The target is a helix-turn-helix transcriptional regulator from Acetobacteraceae: MRRIIVEESKLLSLDEVAHLARVTSRTMRKYLSENKGPVMTRIGGRVFVRRDHFESWLASCAVSQNAS

The starting binder is an antibody Fv: VH: DVQLQESGPGLVKPSQSLSLTCTVTGYSITRFGLWNWIRQFPGNKLEWMGYIDYDGDTDYNPSLKSRISITRDTSKNQFFLQLNSVTTEDTATYYCAINDDDDYYWGQGTLVTVSA VL: DIVLTQSPTIMSVSPGEKVTLTCSASSSDILSYFYWYQQKPGSSPKVWIYSNSNRASGVPARFSGSGSGTSYSLTISSMEAEDAASYFCLQDSEYYMTFGGGTKLELK

Backbone model:
Amino acid sequence: MRRIIVEESKLLSLDEVAHLARVTSRTMRKYLSENKGPVMTRIGGRVFVRRDHFESWLASCAVSQNAS
Amino acid sequence: DVQLQESGPGLVKPSQSLSLTCTVTGYSITRFGLWNWIRQFPGNKLEWMGYIDYDGDTDYNPSLKSRISITRDTSKNQFFLQLNSVTTEDTATYYCAINDDDDYYWGQGTLVTVSA
Amino acid sequence: DIVLTQSPTIMSVSPGEKVTLTCSASSSDILSYFYWYQQKPGSSPKVWIYSNSNRASGVPARFSGSGSGTSYSLTISSMEAEDAASYFCLQDSEYYMTFGGGTKLELK
């Protein structure tokens, strides 16, 4: 079995996450507080988002164009 | 360099509306950032009043929400404060300010006195 | 509502002394950022420390910010005459911003 675990360690600050999502830092922080945002990673007193968690959250936000 | 300049009447009568303009130079108000109004009372206490963001969305201090409105004119690169039904307790120095990720600029402030 | 308490209201310090200004929040908010502002008479407030511990551009290295949860401090390692000013803390929460009442730092 050769499952290679590639460590994805790029941490995004909340400001970087907000920028990539095209919202303000305040809007992203509201999403996070309401459990509508990506999975958070807490290191000490600071909050980050792993890039893979951001991408998963972004994928979960996709909507079908076939909506009635 | 970003510069912010407050302007408007320095004297307003009770029960009327306070209206101020922030003129911004050196940076477009439609670029990323939060465009704030903040006031400082006699005795130096500071109060955040609200902002309009780069997309035109607003957020207000809950204590002011019933009587505050922040708007903008992107063609003039200006944003505005309107505070309705003022009393003498609204006498303060009013500042406009930009909150961007790494940029924190304040205007000079303008004193507004509410007096009969 | 979060209340930020700065005490004392006035602090007198001799040149060369270490200064610690404190700011206490009534509750913690892990999604908030903490700021310190310096204000001299006749001038607008200027950001001094942003995002908890980062010095703003041009702020001397003798200033440092620290803290987490409900307790935050601004430290001056060695008081200089130009440091005499009022200092305000600010909590930038996800919903609104709150200023502390300020501490006036005077040269003794």
């Amino acid at each position: 079995m050769r499952r290679i675990i590639v460590e994805e360690s790029k941490l995004l600050s909340l400001d970087e996450v907000a920028h990539l999502a095209r919202v303000t830092s305040r809007t992203m922080r509201k999403y996070l507080s309401e459990n509508k945002g990506p999975v958070m990673t807490r290191i000490g007193g600071r909050v980050f988002v792993r890039r893979d968690h951001f991408e998963s959250w972004l994928a979960s936000c996709a909507v079908s164009q076939n909506a009635s | 360099d970003v510069q912010l300049q407050e302007s408007g009447p320095g004297l307003v009568k009770p029960s009327q509306s306070l209206s101020l303009t922030c003129t911004v130079t050196g940076y477009s108000i439609t670029r990323f950032g939060l465009w704030n109004w903040i006031r400082q009372f006699p005795g130096n206490k500071l109060e955040w009043m609200g902002y309009i963001d780069y997309d035109g969305d607003t957020d207000y201090n809950p204590s002011l929400k019933s009587r505050i409105s922040i708007t903008r004119d992107t063609s003039k690169n200006q944003f505005f404060l309107q505070l309705n039904s003022v009393t003498t307790e609204d006498t303060a120095t009013y500042y406009c300010a930009i909150n961007d990720d790494d940029d924190y600029y304040w205007g000079q402030g303008t004193l507004v006195t509410v007096s009969a | 509502d979060i209340v930020l308490t700065q005490s004392p209201t006035i602090m007198s310090v001799s040149p060369g002394e270490k200064v610690t200004l404190t700011c206490s929040a009534s509750s913690s908010d892990i999604l908030s950022y903490f700021y310190w502002y310096q204000q001299k008479p006749g001038s607008s407030p200027k950001v001094w420390i942003y995002s908890n511990s980062n010095r703003a551009s041009g702020v001397p290295a003798r200033f440092s910010g620290s803290g987490s949860g409900t307790s935050y401090s601004l430290t001056i390692s060695s008081m200089e005459a130009e440091d005499a000013a009022s200092y305000f803390c600010l909590q930038d929460s996800e919903y609104y911003m709150t200023f502390g009442g300020g501490t006036k730092l005077e040269l003794k």

The site centres on a positively charged target helix bearing Arg26, Arg29 and Lys30, along with the preceding Arg22–Thr24 loop and the strand residues Arg42 and Val47. Numbering runs sequentially along each chain. All structures and binding outcomes here are computed, not measured. Each step modifies the reference, the best design so far.

## Step 1: CDR-H3

Q: Does heavy-chain Asp101 to Lys make predicted binding better or worse?

A: Worse. Asp101 has no stable target contact, and the variant cannot be placed reliably. Reversing its charge may be unfavorable near this basic helix.

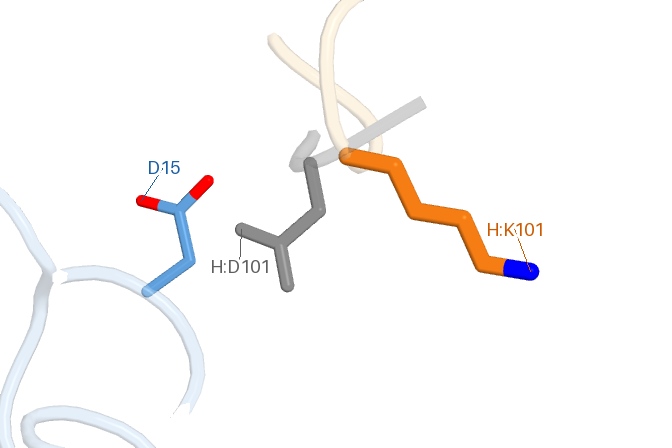
Heavy-chain Asp101 to Lys on the reference pose, with target Asp15; old side chains are gray, new ones orange and target residues blue. These views use one predicted model apiece and draw its polar contacts as dashes; the text counts only contacts that most of the models share.

## Step 2: CDR-H3 and CDR-L3

Q: Do heavy-chain Asp101 to Asn and light-chain Ser93 to Tyr and Glu94 to Ala leave predicted affinity intact?

A: No, it drops. In the reference, Ser93 makes backbone hydrogen bonds with target Arg26 and Arg29, while Glu94 lies against Arg29, Lys30 and Ser33. The new pose is uncertain, though losing negative charge may contribute.

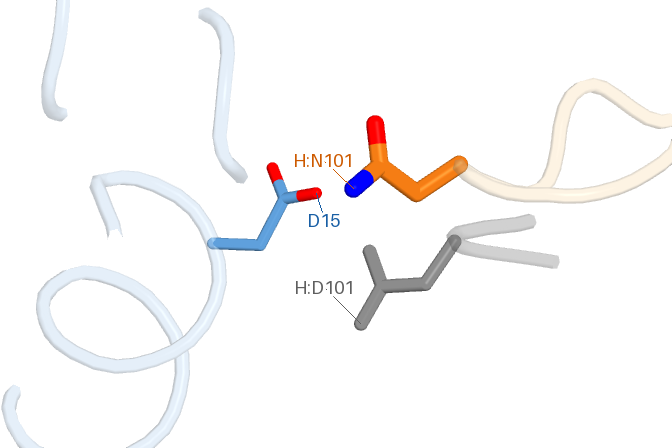
Heavy-chain Asp101 to Asn on the reference pose, with target Asp15.

## Step 3: CDR-H2 and CDR-L3

Q: Might heavy-chain Tyr51 to His and Asp59 to Arg, with light-chain Ser93 to Gly and Glu94 to Asp, loosen the predicted hold?

A: Yes, it loosens. Tyr51 rests on target Arg26 in the reference, and Asp59 pairs with Lys30. Arginine could repel that lysine, but no dependable pose emerges to show it.

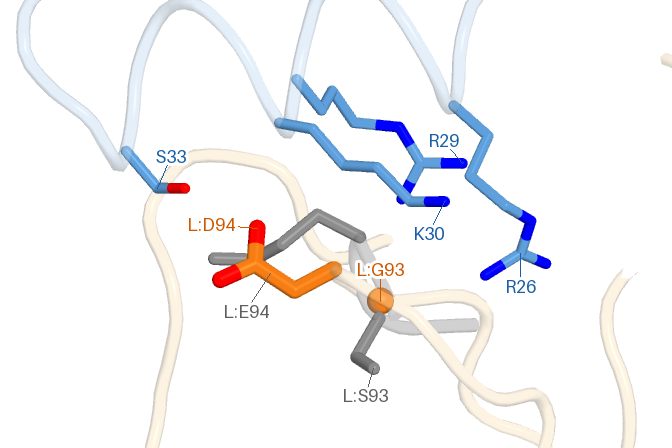
Light-chain Glu94 to Asp and Ser93 to Gly on the reference pose, with target Arg26, Arg29, Lys30 and Ser33.

## Step 4: CDR-H1

Q: Is predicted binding better or worse with heavy-chain Leu34 to Glu?

A: Better. Leucine only grazes target Thr24 and Arg26, whereas glutamate lies along Arg26 and forms a salt bridge, the likely source of the gain. This variant becomes the reference.

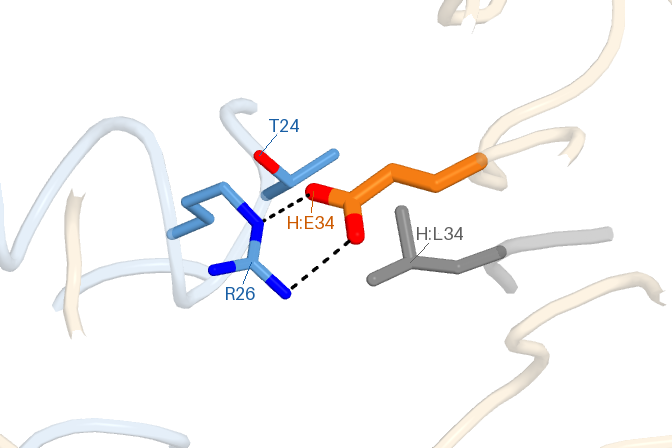
Heavy-chain Leu34 to Glu, with target Thr24 and Arg26.

## Step 5: CDR-H2, CDR-L1 and CDR-L3

Q: Does predicted affinity survive heavy-chain Tyr51 to Glu and Asp59 to Gln, with light-chain Ser32 to Asp and Asp92 to Tyr?

A: No, it falls sharply, and the pose becomes unreliable. Ser32 contributes little contact in the reference, but Tyr51 and Asp59 engage target Lys30, and Asp92 forms salt bridges with Arg26 and Arg29. Removing these partners together probably costs too much.

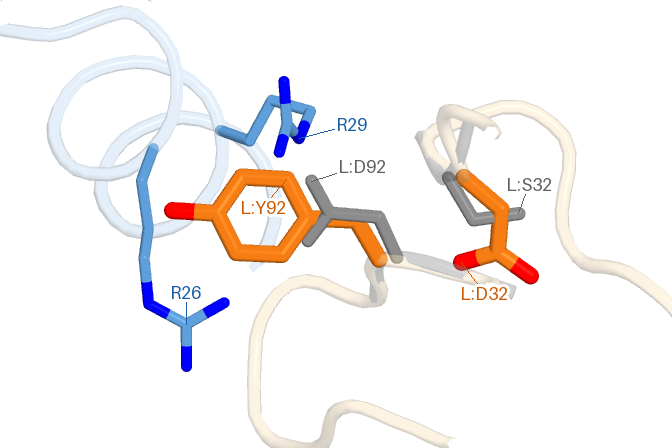
Light-chain Asp92 to Tyr and Ser32 to Asp, with target Arg26 and Arg29.

## Step 6: CDR-H2, CDR-H3 and CDR-L3

Q: Would heavy-chain Asp59 to Trp and Asn99 to Asp, with light-chain Glu94 to Ala, weaken the modelled hold?

A: No, it becomes firmer. Asp99 turns a glancing contact with target Arg26 into a salt bridge. Trp59 trades charge pairing for packing on Lys30, whose long hydrocarbon stem can suit an aromatic ring. Ala94 gives up a hydrogen bond to Ser33 and sits against Arg26 and Arg29. Their separate contributions are unknown, and all three enter the reference.

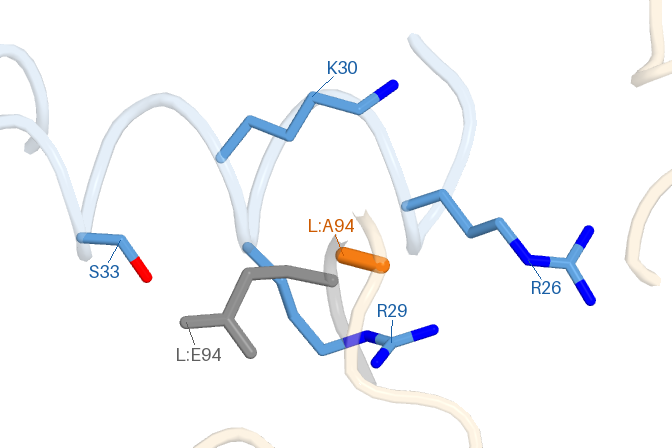
Light-chain Glu94 to Ala, with target Arg26, Arg29, Lys30 and Ser33.

## Step 7: CDR-L1

Q: Does light-chain Tyr35 to Arg make predicted binding better or worse?

A: Worse. Tyrosine just brushes target Arg26, while arginine brings a positive charge close to it. Repulsion is the likely cause, and heavy-chain Asp99 and light-chain Asp92 also lose their packing on Arg26. The reference stands.

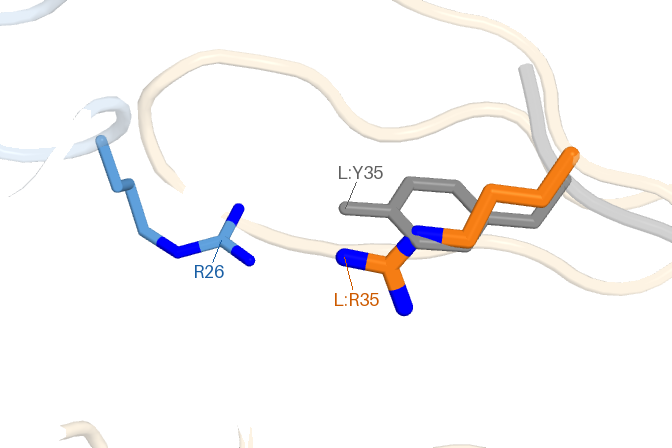
Light-chain Tyr35 to Arg, with target Arg26.

## Step 8: The heavy-chain CDRs and CDR-L3

Q: Do heavy-chain Glu34 to Asp, Tyr54 to His and Asp102 to Thr, with light-chain Tyr95 to Gly, preserve predicted affinity?

A: No, it drops steeply. The shorter Asp34 keeps the salt bridge to target Arg26 but no longer packs there. Gly95 loses tyrosine's packing on Lys30 and Ser33 and its hydrogen bond to target Glu34. His54 exchanges Thr24 contact for a bond to the Arg22 backbone, and position 102 stays unengaged. Lost packing plausibly explains the decline.

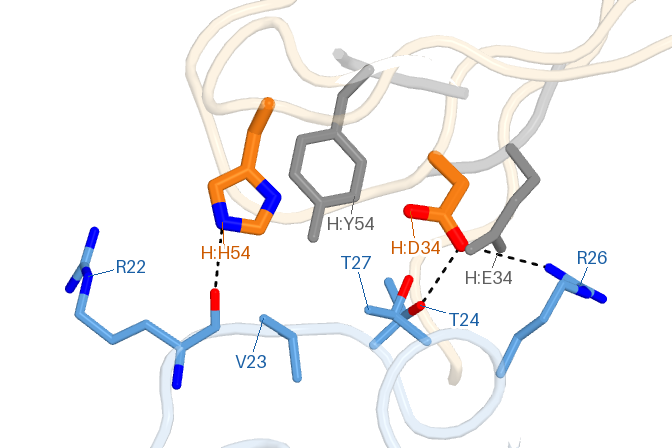
Heavy-chain Glu34 to Asp and Tyr54 to His, with target Arg22, Val23, Thr24, Arg26 and Thr27.

## Step 9: CDR-H1 and CDR-L1

Q: Could heavy-chain Glu34 to Asp, with light-chain Leu31 to Asn and Ser32 to Pro, reduce the predicted hold?

A: Yes, greatly. Leu31 nestles against target Leu32, Ser33 and Met40 and makes a backbone bond with Arg29; polar Asn31 keeps none of this. Pro32 merely skims Arg46, and neighboring Ile30 leaves Arg42 and Val47, suggesting a displaced loop. Asp34 also loses Thr24, so the cause may be shared.

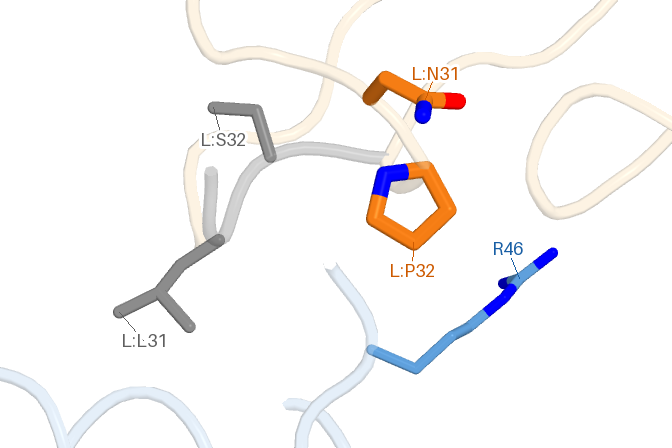
Light-chain Leu31 to Asn and Ser32 to Pro, with the old binder laid onto the new pose and target Arg46.

## Step 10: CDR-H3, CDR-L2 and CDR-L3

Q: Is predicted binding better or worse with heavy-chain Tyr104 to Ile and light-chain Ser51 to Ala and Ser93 to Asp?

A: Neither; it looks about equal. Position 104 stays off the target, Ala51 loses a faint touch on target Asp15, and Asp93, like serine, only grazes Arg29 without forming a salt bridge. The reference is kept.

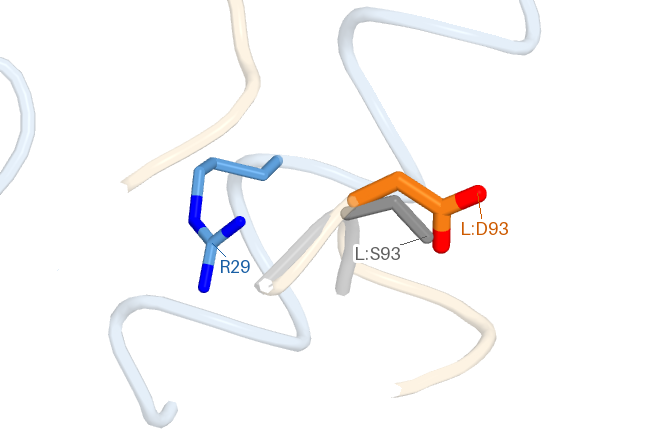
Light-chain Ser93 to Asp, with target Arg29.

## Step 11: CDR-H2, CDR-H3 and CDR-L1

Q: Do heavy-chain Trp59 to Asp and Asp102 to Thr, with light-chain Leu31 to Trp, leave predicted affinity intact?

A: No, it is far lower. Asp59 regains the salt bridge to target Lys30, Trp31 keeps leucine's contacts and adds Val47, and position 102 remains unengaged. Some packing on Arg26 disappears, but that also happens in step 10, so the contacts do not explain this loss.

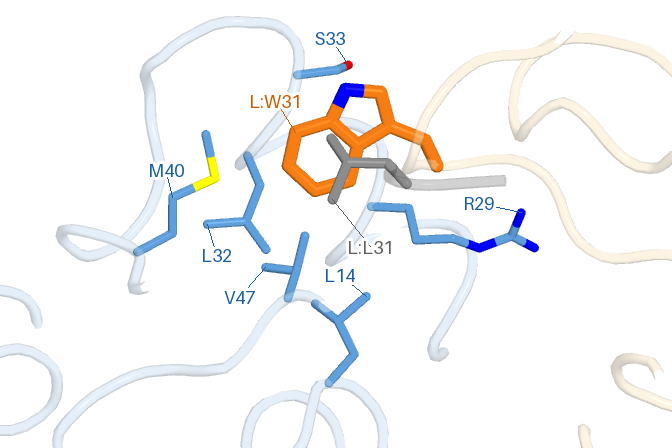
Light-chain Leu31 to Trp, with target Leu14, Arg29, Leu32, Ser33, Met40 and Val47.

## Step 12: CDR-H3

Q: Might heavy-chain Tyr104 to Ile alone weaken the modelled hold?

A: No, it is essentially unaffected. Neither side chain engages the target steadily, which probably explains the tolerance. The reference retains tyrosine.

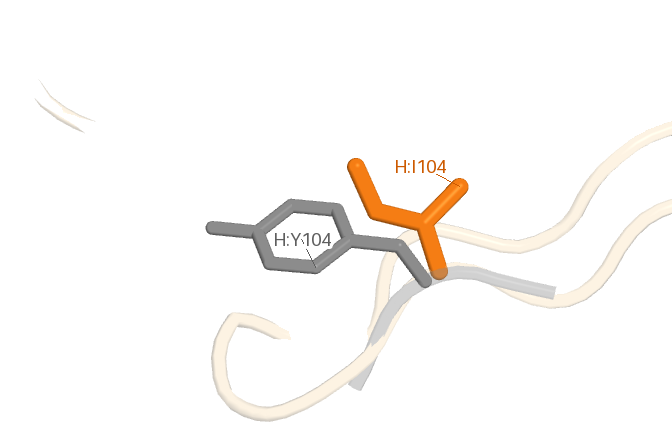
Heavy-chain Tyr104 to Ile, with no target residue close enough to draw.

## Step 13: CDR-H1 and CDR-L3

Q: Do heavy-chain Arg31 to Ser and Trp35 to Phe, with light-chain Ser93 to Asp and Tyr96 to Leu, make predicted binding better or worse?

A: Better. Of these positions, only 93 touches the target, lightly at Arg29 both before and after. Elsewhere, heavy-chain Tyr54 moves from Thr24 to bond with the Arg22 backbone. The contacts offer no clear explanation, though a more negative binder may suit this site. All four substitutions join the reference.

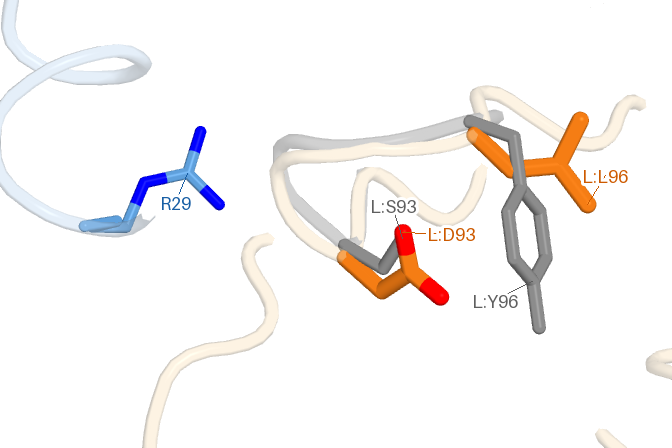
Light-chain Ser93 to Asp and Tyr96 to Leu, with target Arg29.

## Step 14: CDR-L3

Q: Does light-chain Asp92 to Gln preserve predicted affinity?

A: No, it plunges, leaving no trustworthy pose. Aspartate forms salt bridges with target Arg26 and Arg29, which neutral glutamine cannot do. Together with step 5, this suggests the charge here is an anchor.

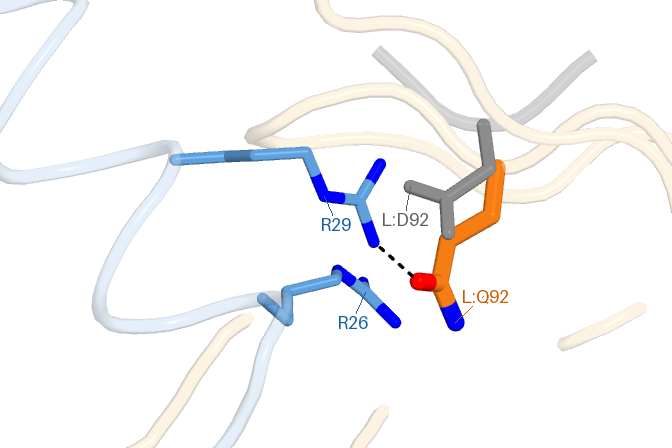
Light-chain Asp92 to Gln, with target Arg26 and Arg29.

## Step 15: CDR-H2 and CDR-L1

Q: Would heavy-chain Tyr51 to Phe and Tyr54 to Val, with light-chain Ile30 to Arg, loosen the predicted hold?

A: Yes, considerably. Phe51 still rests on target Arg26 but lacks the hydroxyl that bonds to Lys30, and Val54 loses the Arg22 backbone bond. Arg30 keeps isoleucine's packing on Arg42 and Val47 but brings like charge beside Arg42. Any of these could contribute.

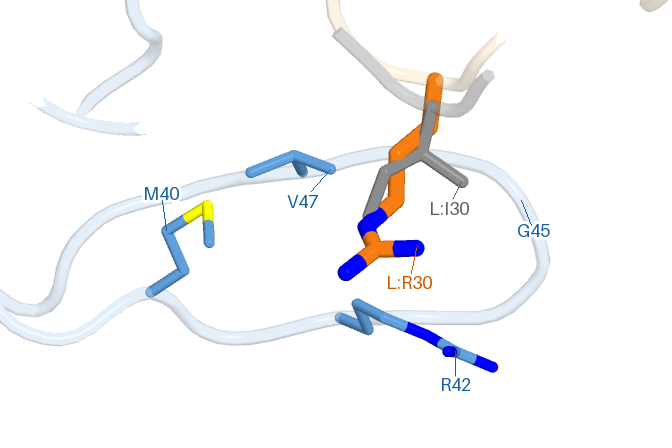
Light-chain Ile30 to Arg, with target Met40, Arg42, Gly45 and Val47.

## What the target wants

The best design comes from step 13 and carries the substitutions of steps 4, 6 and 13: VH: DVQLQESGPGLVKPSQSLSLTCTVTGYSITSFGEFNWIRQFPGNKLEWMGYIDYDGDTWYNPSLKSRISITRDTSKNQFFLQLNSVTTEDTATYYCAIDDDDDYYWGQGTLVTVSA VL: DIVLTQSPTIMSVSPGEKVTLTCSASSSDILSYFYWYQQKPGSSPKVWIYSNSNRASGVPARFSGSGSGTSYSLTISSMEAEDAASYFCLQDDAYLMTFGGGTKLELK

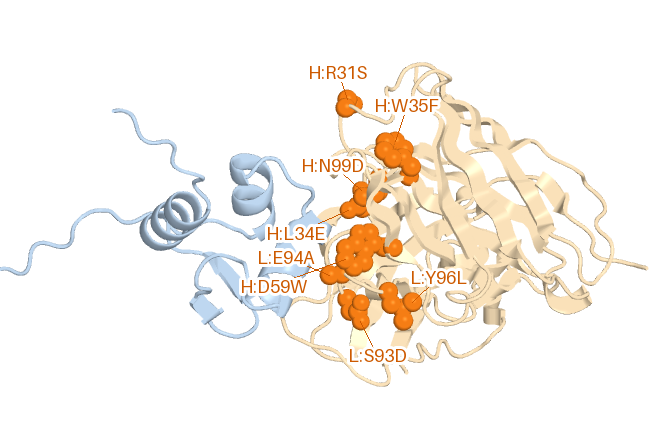
The final complex, with the target pale blue, the binder pale orange and side chains that differ from the start as orange spheres.

Its predicted binding is far better than the start's, with a moderately confident interface.

The predictions favor acidic side chains around target Arg26 and Arg29. Light-chain Asp92 and heavy-chain Glu34 have the clearest support, joined by heavy-chain Asp99. Heavy-chain Asp101, which ends up hydrogen-bonding to target Ser25, also seems worth keeping.

With less certainty, since these positions change only in combinations, they favor aromatics around target Lys30 (heavy-chain Tyr51 and Trp59, light-chain Tyr95), heavy-chain Tyr54 by the Arg22 loop, and aliphatic light-chain Ile30 and Leu31 against the patch containing Leu32, Met40 and Val47.

They argue against positive charge near the target's arginines, neutralizing light-chain Asp92, and stripping away the packing that surrounds the salt bridges.